User: A phenylalanine sits at the very end of my target, the bacterial UPF0102 protein GP5015_1159. How does this nanobody engage it and the surface nearby?

Target: MGELKEQLARRYLERQGLQHIDSNYNAPCGEIDLIMNEGNAALVFVEVRHRSQNRYGGAALSVDKRKQQRLQATAQHYLQAHPNRFASCRIDVIAIDGEQIRWIKNALDGF

Starting nanobody: EVQLVESGGGLVQTGDSLRLSCAASGSIGSSYIGAWFRQAPGKQRELVARVNIDGTTDYADFAKVRFTISRDTAKQTVYLQMSSLRPEDTAVYYCAVKVFVLPYWGQGTQVTVSS

Modelled complex:
């Protein structure tokens, strides 16, 4: 079930012009659901959230601090293992609530 | 351990220019994103400008004409040149630097523009 939501998020982002790099990246410090490229310039790490994860929080927009730290650490692990040339690097959230998809760019820090 | 120190804030009059500086202590390398945010009383913090790793820049709509972000990677310093300042530019201005996906924030510097 989680894989279906990740595939939906991936297809949404591909329709927005992003290119897929990897899925379900695992490191000792955590996991990243999707890794995408925007243009030839931005490396985008994506956290996918869905209705069951958001039941108590209403909107699926915030990520708690512990999850933020794990996402950042896992992204850093990826970047160290895959040195790339890029103009920017960010963590985005895709929130899926039934038929609605919300894409929050730079979800952890705003830049 | 990276620490950011802002300088250049203060009280100015409408129409004045002001240059904000943000220097990083500790090594951050040359591959970092620099940014300035601001927060006016009673408002949410908002991005003013960002300079990307490759040197390209992005600006909020209100900043596109009047403000210029730049950096000196050798000095590990991010600048915000502000021109034609208006009272609505009054805010605490925060420097931010992101090394890969790890953000660091300054404590903020007050800019007050009197009429």
């Amino acid at each position: 079930m989680g894989e279906l939501k990740e595939q939906l998020a991936r297809r949404y982002l591909e329709r927005q012009g992003l290119q897929h790099i990897d899925s379900n990246y695992n490191a000792p410090c955590g996991e990243i659901d999707l890794i995408m490229n925007e243009g030839n310039a931005a490396l985008v790490f994506v956290e996918v959230r869905h209705r069951s994860q958001n039941r108590y929080g209403g909107a699926a927009l915030s990520v708690d601090k512990r999850k933020q730290q794990r996402l950042q650490a896992t992204a850093q692990h990826y970047l160290q293992a895959h040195p790339n040339r890029f103009a920017s690097c960010r963590i985005d959230v895709i929130a899926i609530d039934g038929e609605q998809i919300r894409w929050i760019k730079n979800a952890l820090d705003g830049f | 351990e990276v620490q950011l120190v802002e300088s250049g804030g203060g009280l100015v009059q409408t129409g004045d220019s002001l240059r904000l500086s943000c220097a990083a202590s500790g090594s951050i390398g040359s591959s970092y994103i620099g940014a300035w945010f601001r927060q006016a009383p009673g408002k949410q913090r908002e991005l003013v400008a960002r300079v990307n790793i490759d040197g390209t820049t992005d600006y909020a709509d209100f900043a596109k004409v009047r403000f210029t972000i730049s950096r000196d990677t050798a000095k590990q310093t991010v600048y915000l040149q502000m021109s034609s300042l208006r009272p609505e530019d009054t805010a605490v201005y925060y420097c931010a630097v992101k090394v890969f996906v790890l953000p660091y924030w300054g404590q903020g510097t007050q800019v007050t523009v009197s009429s």

Expert: The structures and outcomes here are computed predictions, plausible but unconfirmed by experiment. Numbering runs sequentially along each chain, with no antibody scheme.

That residue, target Phe111, is surrounded by the binder's Ile33, Ala35, Phe37, Arg50, Ala96, Lys98, Pro103 and Trp105. Binder Lys98 also forms a salt bridge with target Asp109. The nanobody's CDR2 lies against target Ala87, while CDR3 residues 100 to 102 meet the target helix running through Gln72, Ala75, Gln76 and Leu79.

User: Is binding lost with N52L?

Expert: No, a gain is predicted. In CDR2, Asn52 only grazes target Ala87 and Ser88, whereas leucine rests against Ala87, probably a better match for its methyl group. Binder Arg50 also trades its packing against Phe111 for a hydrogen bond to that residue's backbone. This variant becomes the parent sequence.

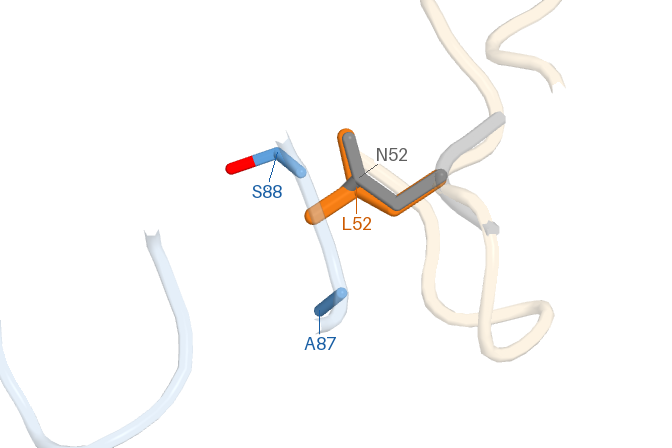
N52L beside target Ala87 and Ser88, with the old side chain gray, the new one orange and target residues blue. Throughout, dashed lines are the polar contacts of just the one model drawn; some don't hold up in repeat predictions, and the text doesn't count them.

User: Label the I33T/L52Y variant as gain, loss or neutral.

Expert: A predicted loss. In CDR1, Ile33 touches both target Ser88 and Phe111, but the smaller threonine keeps only Phe111. Tyrosine at 52 leaves Ala87 for Ser88. Binder Arg50 and Lys98 also lose hydrogen bonds to the backbone of target Phe111 and Cys89, respectively. Either substitution could be responsible.

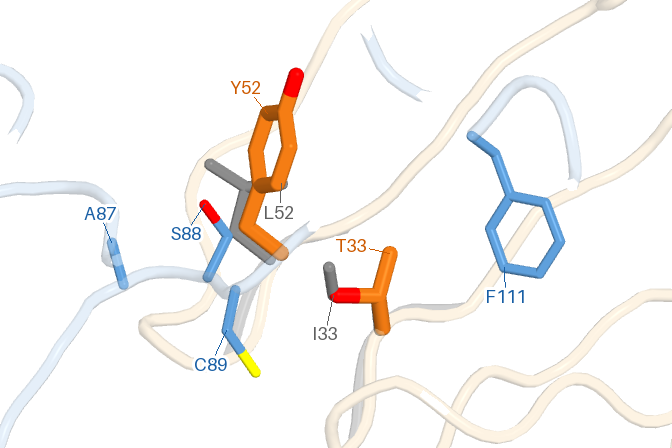
I33T/L52Y with target Ala87, Ser88, Cys89 and Phe111.

User: What is the net effect of L52G/A96G?

Expert: A large net loss in modelled binding. Binder Leu52 contacts target Ala87, and Ala96 in CDR3 contacts Phe111; the glycines hardly reach either. Framework Phe37 loses Phe111 too. Removing side chains probably leaves gaps and loosens the backbone, though the two effects cannot be separated here.

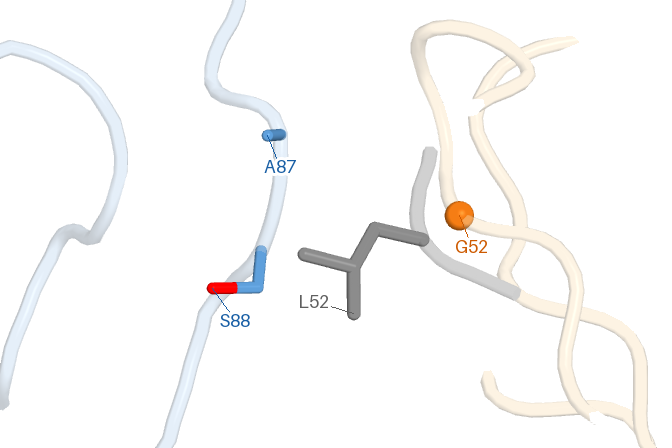
L52G near target Ala87 and Ser88.

User: Is P103Y an upgrade?

Expert: No, it is predicted to be a steep downgrade. Pro103 in CDR3 lies against target Asp109 and Phe111. With tyrosine, the complex has no reliable arrangement, so there are no new contacts to interpret. Proline's compact ring may both fit this space and hold the loop in shape.

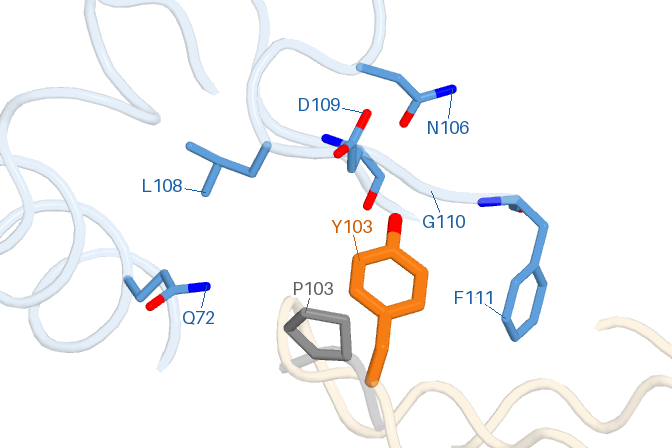
P103Y among target Gln72, Asn106, Asp109 and Phe111.

User: Does S31R/F100N weaken the interaction?

Expert: No, the predicted interaction tightens. Ser31 in CDR1 has no lasting contact, but arginine hydrogen-bonds to the backbone of target Asn84 and Phe86. Its long side chain suits a loop with exposed carbonyls. In CDR3, asparagine at 100 keeps phenylalanine's contacts with target Gln76 and Leu79 but loses Phe86. The new bonds are a plausible explanation, although neither substitution is tested alone. Both join N52L in the parent sequence.

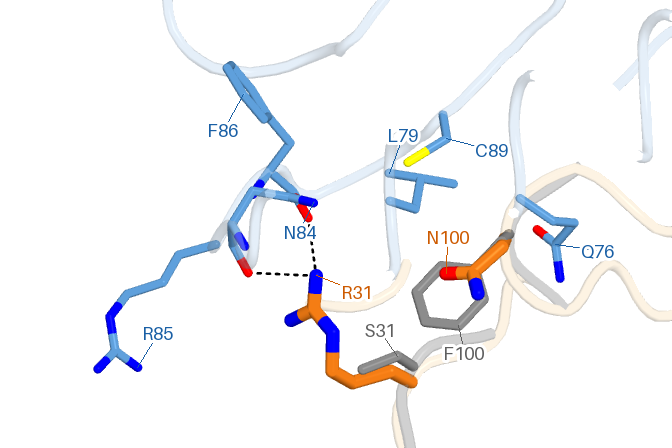
S31R/F100N with target Gln76, Leu79, Asn84 and Phe86.

User: Assess whether P103L is likely to gain or lose affinity.

Expert: It is likely to lose a great deal. Leucine still touches target Asp109 and Phe111, as proline does, but its neighbours suffer. Binder Lys98 loses its hydrogen bond to the Phe111 backbone, Trp105 loses Phe111, and Leu102 loses target Gln72. Together with the tyrosine result, this suggests that proline positions the surrounding residues.

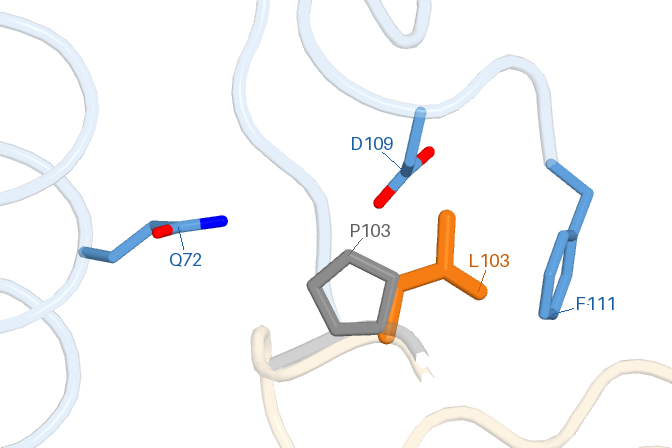
P103L beside target Gln72, Asp109 and Phe111.

User: Is binding lost with R31S/L52N?

Expert: Yes, modelled binding declines. Both positions revert to their starting residues. Serine gives up arginine's bonds to the target's Asn84 and Phe86 backbone, and asparagine merely brushes Ala87 and Ser88. Binder Arg50 also loses its bond to Phe111. Only F100N remains from the earlier changes, so it does not sustain the parent's predicted binding by itself.

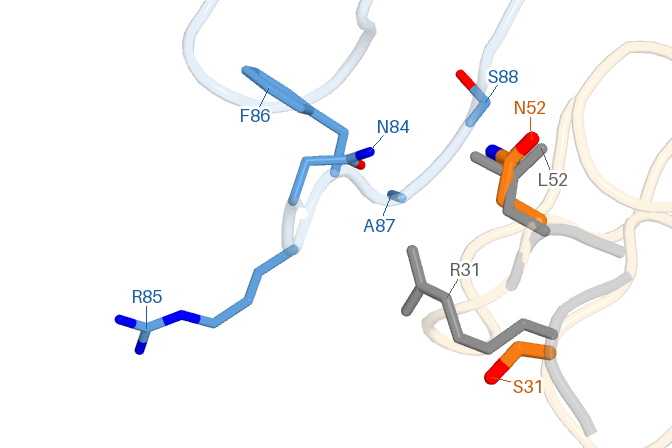
R31S/L52N along the target stretch from Asn84 to Ser88.

User: How would you label A35L/I53F?

Expert: A large predicted loss. In CDR1, leucine at 35 touches target Phe111, as alanine does. In CDR2, phenylalanine at 53 keeps isoleucine's contact and backbone hydrogen bond with Ala87, and reaches Ser88 and Cys89 too. Binder Lys98 gains a bond to target Asn106 but loses one to the Cys89 backbone, while Ile33 and Arg50 lose their hold on Phe111. The added bulk seems to displace existing interactions.

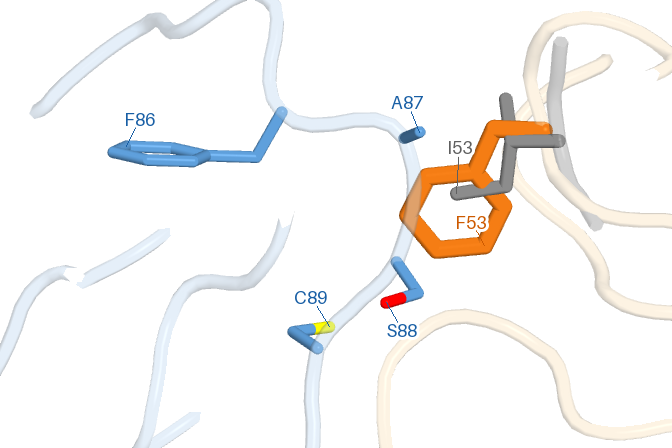
I53F with target Phe86, Ala87, Ser88 and Cys89.

User: What is the net effect of I33T alone?

Expert: A net loss in predicted binding. Threonine again keeps target Phe111 and gives up Ser88. Isoleucine's longer nonpolar side chain apparently spans the two better. This substitution could therefore account for at least part of the I33T/L52Y result, leaving the tyrosine's own effect uncertain.

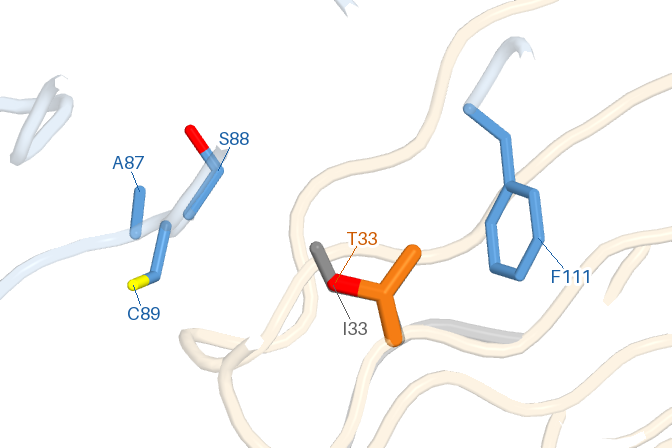
I33T near target Ala87, Ser88, Cys89 and Phe111.

User: Is A35L by itself an upgrade?

Expert: No, a major downgrade is expected. Leucine maintains contact with target Phe111, but binder Ile33 loses it, and both Arg50 and Lys98 lose their bonds to its backbone. Alanine probably leaves room that the target's ring needs. Since A35L is this costly alone, the A35L/I53F result says little about phenylalanine at 53.

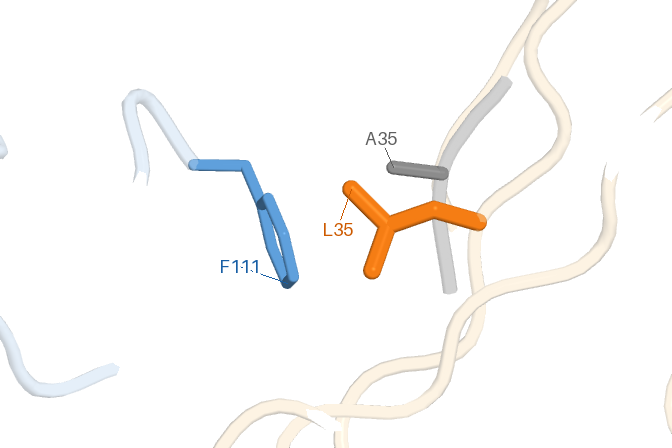
A35L next to target Phe111.

User: Does I53N/L102I weaken the interaction?

Expert: No, it is predicted to strengthen it. Asparagine at 53 retains isoleucine's contact and backbone pairing with target Ala87, and its amide adds hydrogen bonds to the backbone of Phe86 and Ala87. Isoleucine at 102 touches target Gln72 and Gln76, just as leucine does.

Elsewhere, binder Arg50 regains packing against Phe111, Lys98 loses its bond to the Phe111 backbone, and Asn100 loses Gln76. The amide's new bonds may explain the gain, but the credit belongs to the pair, and both enter the parent sequence.

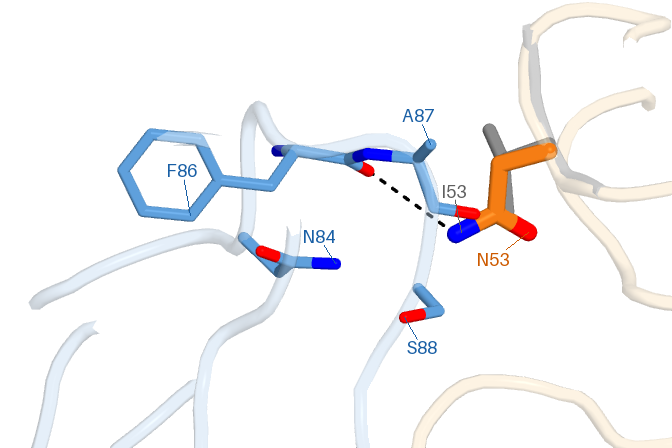
I53N beside target Asn84, Phe86, Ala87 and Ser88.

User: Is N100K/V101N likely to gain or lose affinity?

Expert: It is likely to lose heavily. In the parent, Asn100 touches target Leu79. Val101 nestles among target Phe45, Gln72, Ala75, Gln76, Cys89, Arg90 and Ile91, with its backbone hydrogen-bonded to Gln72. The variant yields no dependable binding mode. Placing a polar amide in this largely hydrophobic pocket is a plausible cause, though the lysine may contribute.

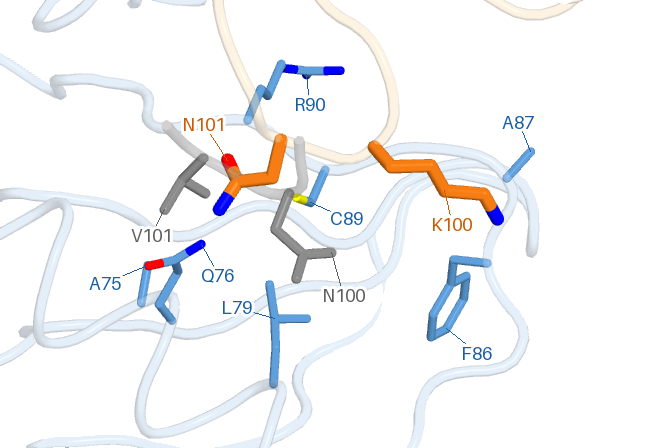
N100K/V101N with target Ala75, Gln76, Leu79, Cys89 and Arg90.

User: Is binding lost with N100H/V101I?

Expert: Yes, predicted binding declines, though less severely. Histidine at 100 touches target Gln76 instead of Leu79. Isoleucine keeps valine's pocket contacts and adds Leu79, but lacks the backbone bond to Gln72. Binder Arg31 loses its bond to target Asn84 and sits near the likewise positive Arg85. The pocket may fit valine more exactly, but histidine could also be shifting the binder.

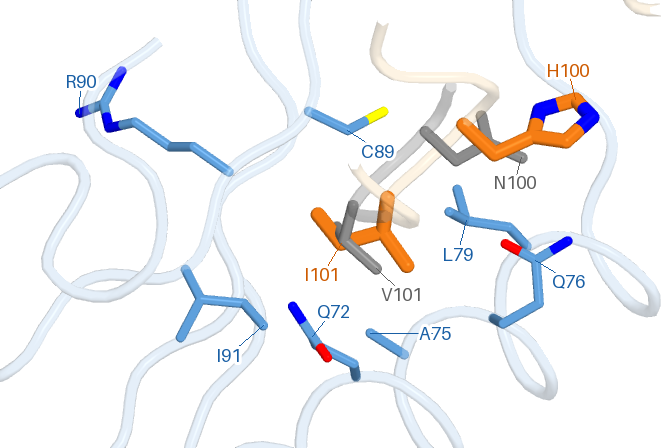
N100H/V101I among target Gln72, Ala75, Gln76, Leu79 and Ile91.

User: Is L52F/P103K a gain, a loss or neutral?

Expert: A large predicted loss. Binder Leu52 normally meets target Ala87, and Pro103 meets Asp109 and Phe111, but this variant cannot be placed on the target with confidence. A lysine near Asp109 might look attractive, yet the result agrees with the other replacements of Pro103. The phenylalanine's share is unknown.

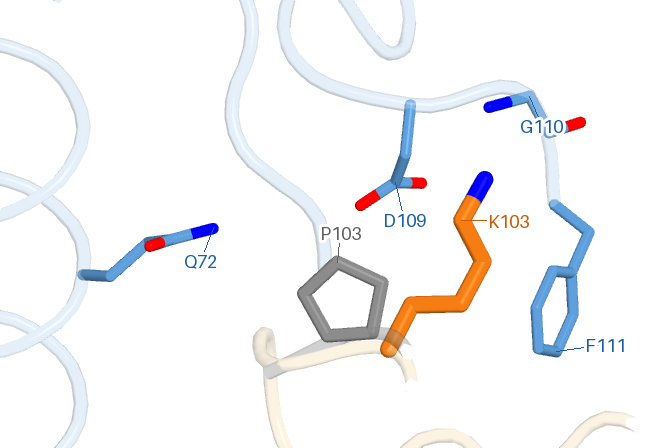
P103K near target Gln72, Asp109, Gly110 and Phe111.

User: What is the net effect of K98R?

Expert: A large net loss in computed binding. Arginine in CDR3 keeps lysine's salt bridge with target Asp109 and its bond to the Cys89 backbone. It adds bonds to Asn106 and the Phe111 backbone and touches Arg90, while binder Arg31 gains a bond to Asn84.

However, CDR2 loosens: Leu52 leaves target Ala87, and Asn53 loses both its bond to Phe86 and its backbone pairing with Ala87. The bulkier guanidinium group may make its local bonds at the expense of the overall fit.

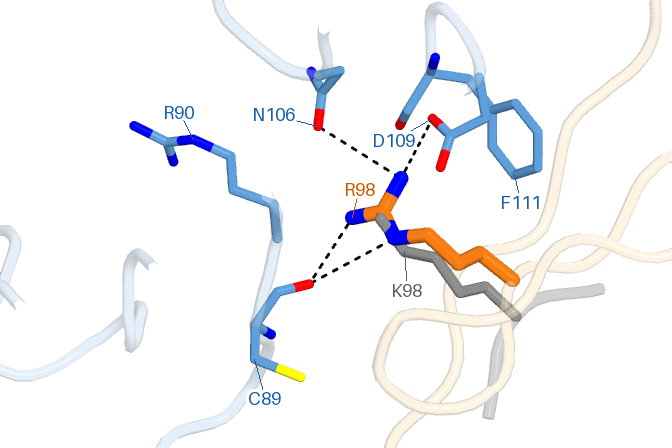
K98R with target Cys89, Arg90, Asn106, Asp109 and Phe111.

User: Is D54T/P103L an upgrade?

Expert: No, the prediction is a sharp downgrade. In the parent, Asp54 of CDR2 touches target Ala87, and Pro103 touches Asp109 and Phe111. The variant has no trustworthy bound arrangement. P103L is already very costly alone in an earlier parent, so threonine at 54 cannot be judged from this.

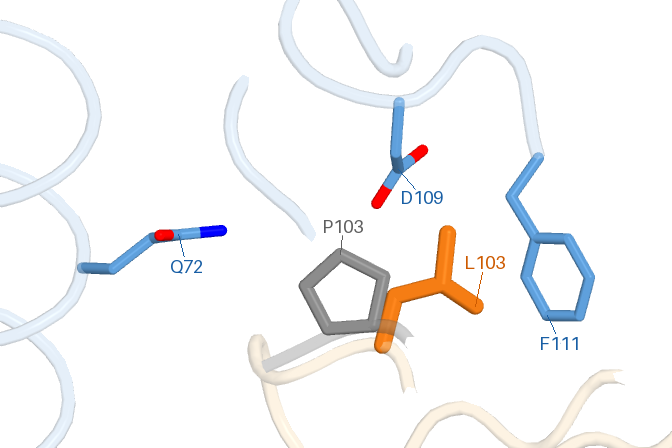
P103L with target Gln72, Asp109 and Phe111.

User: Which design comes out best overall?

Expert: The S31R/N52L/I53N/F100N/L102I variant. Its predicted binding is far better than the starting nanobody's, and its interface is modelled with confidence.

Final sequence: EVQLVESGGGLVQTGDSLRLSCAASGSIGSRYIGAWFRQAPGKQRELVARVLNDGTTDYADFAKVRFTISRDTAKQTVYLQMSSLRPEDTAVYYCAVKVNVIPYWGQGTQVTVSS

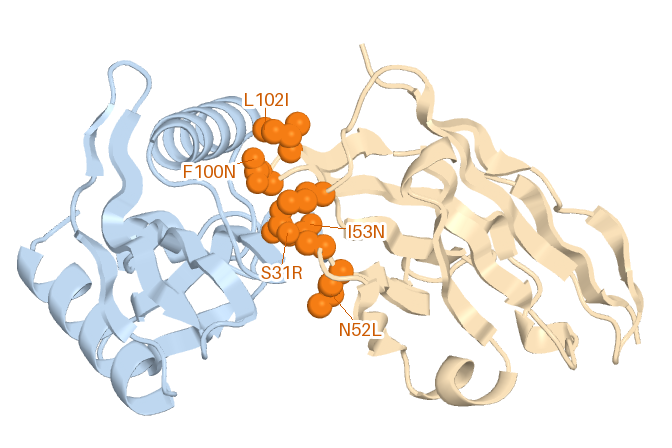
The whole final complex, with the target pale blue, the binder pale orange and side chains that differ from the start shown as orange spheres.

User: What does this target want from a binder?

Expert: The predictions favor a close-fitting cradle for target Phe111. That means a small alanine at binder position 35, isoleucine at 33 and proline at 103, alongside the retained Phe37, Arg50, Ala96 and Trp105. At 98, they favor lysine to pair with target Asp109 and bond to the Cys89 backbone.

Along the target's Asn84 to Ala87 loop, they favor leucine at 52 against Ala87. Hydrogen-bond donors that reach the backbone, Arg31 and Asn53, also appear useful, though each arrives with another substitution. Beside the helix, the pocket appears to suit a compact hydrophobic valine at 101, flanked by Asn100 and Ile102.

The predictions argue against replacing Pro103, enlarging Ala35 or Lys98, and shortening Ile33 to threonine. Paired substitutions also caution against glycines at 52 and 96 and a polar residue at 101. Extra contacts at one position are a poor guide when they come at the cost of others across the interface.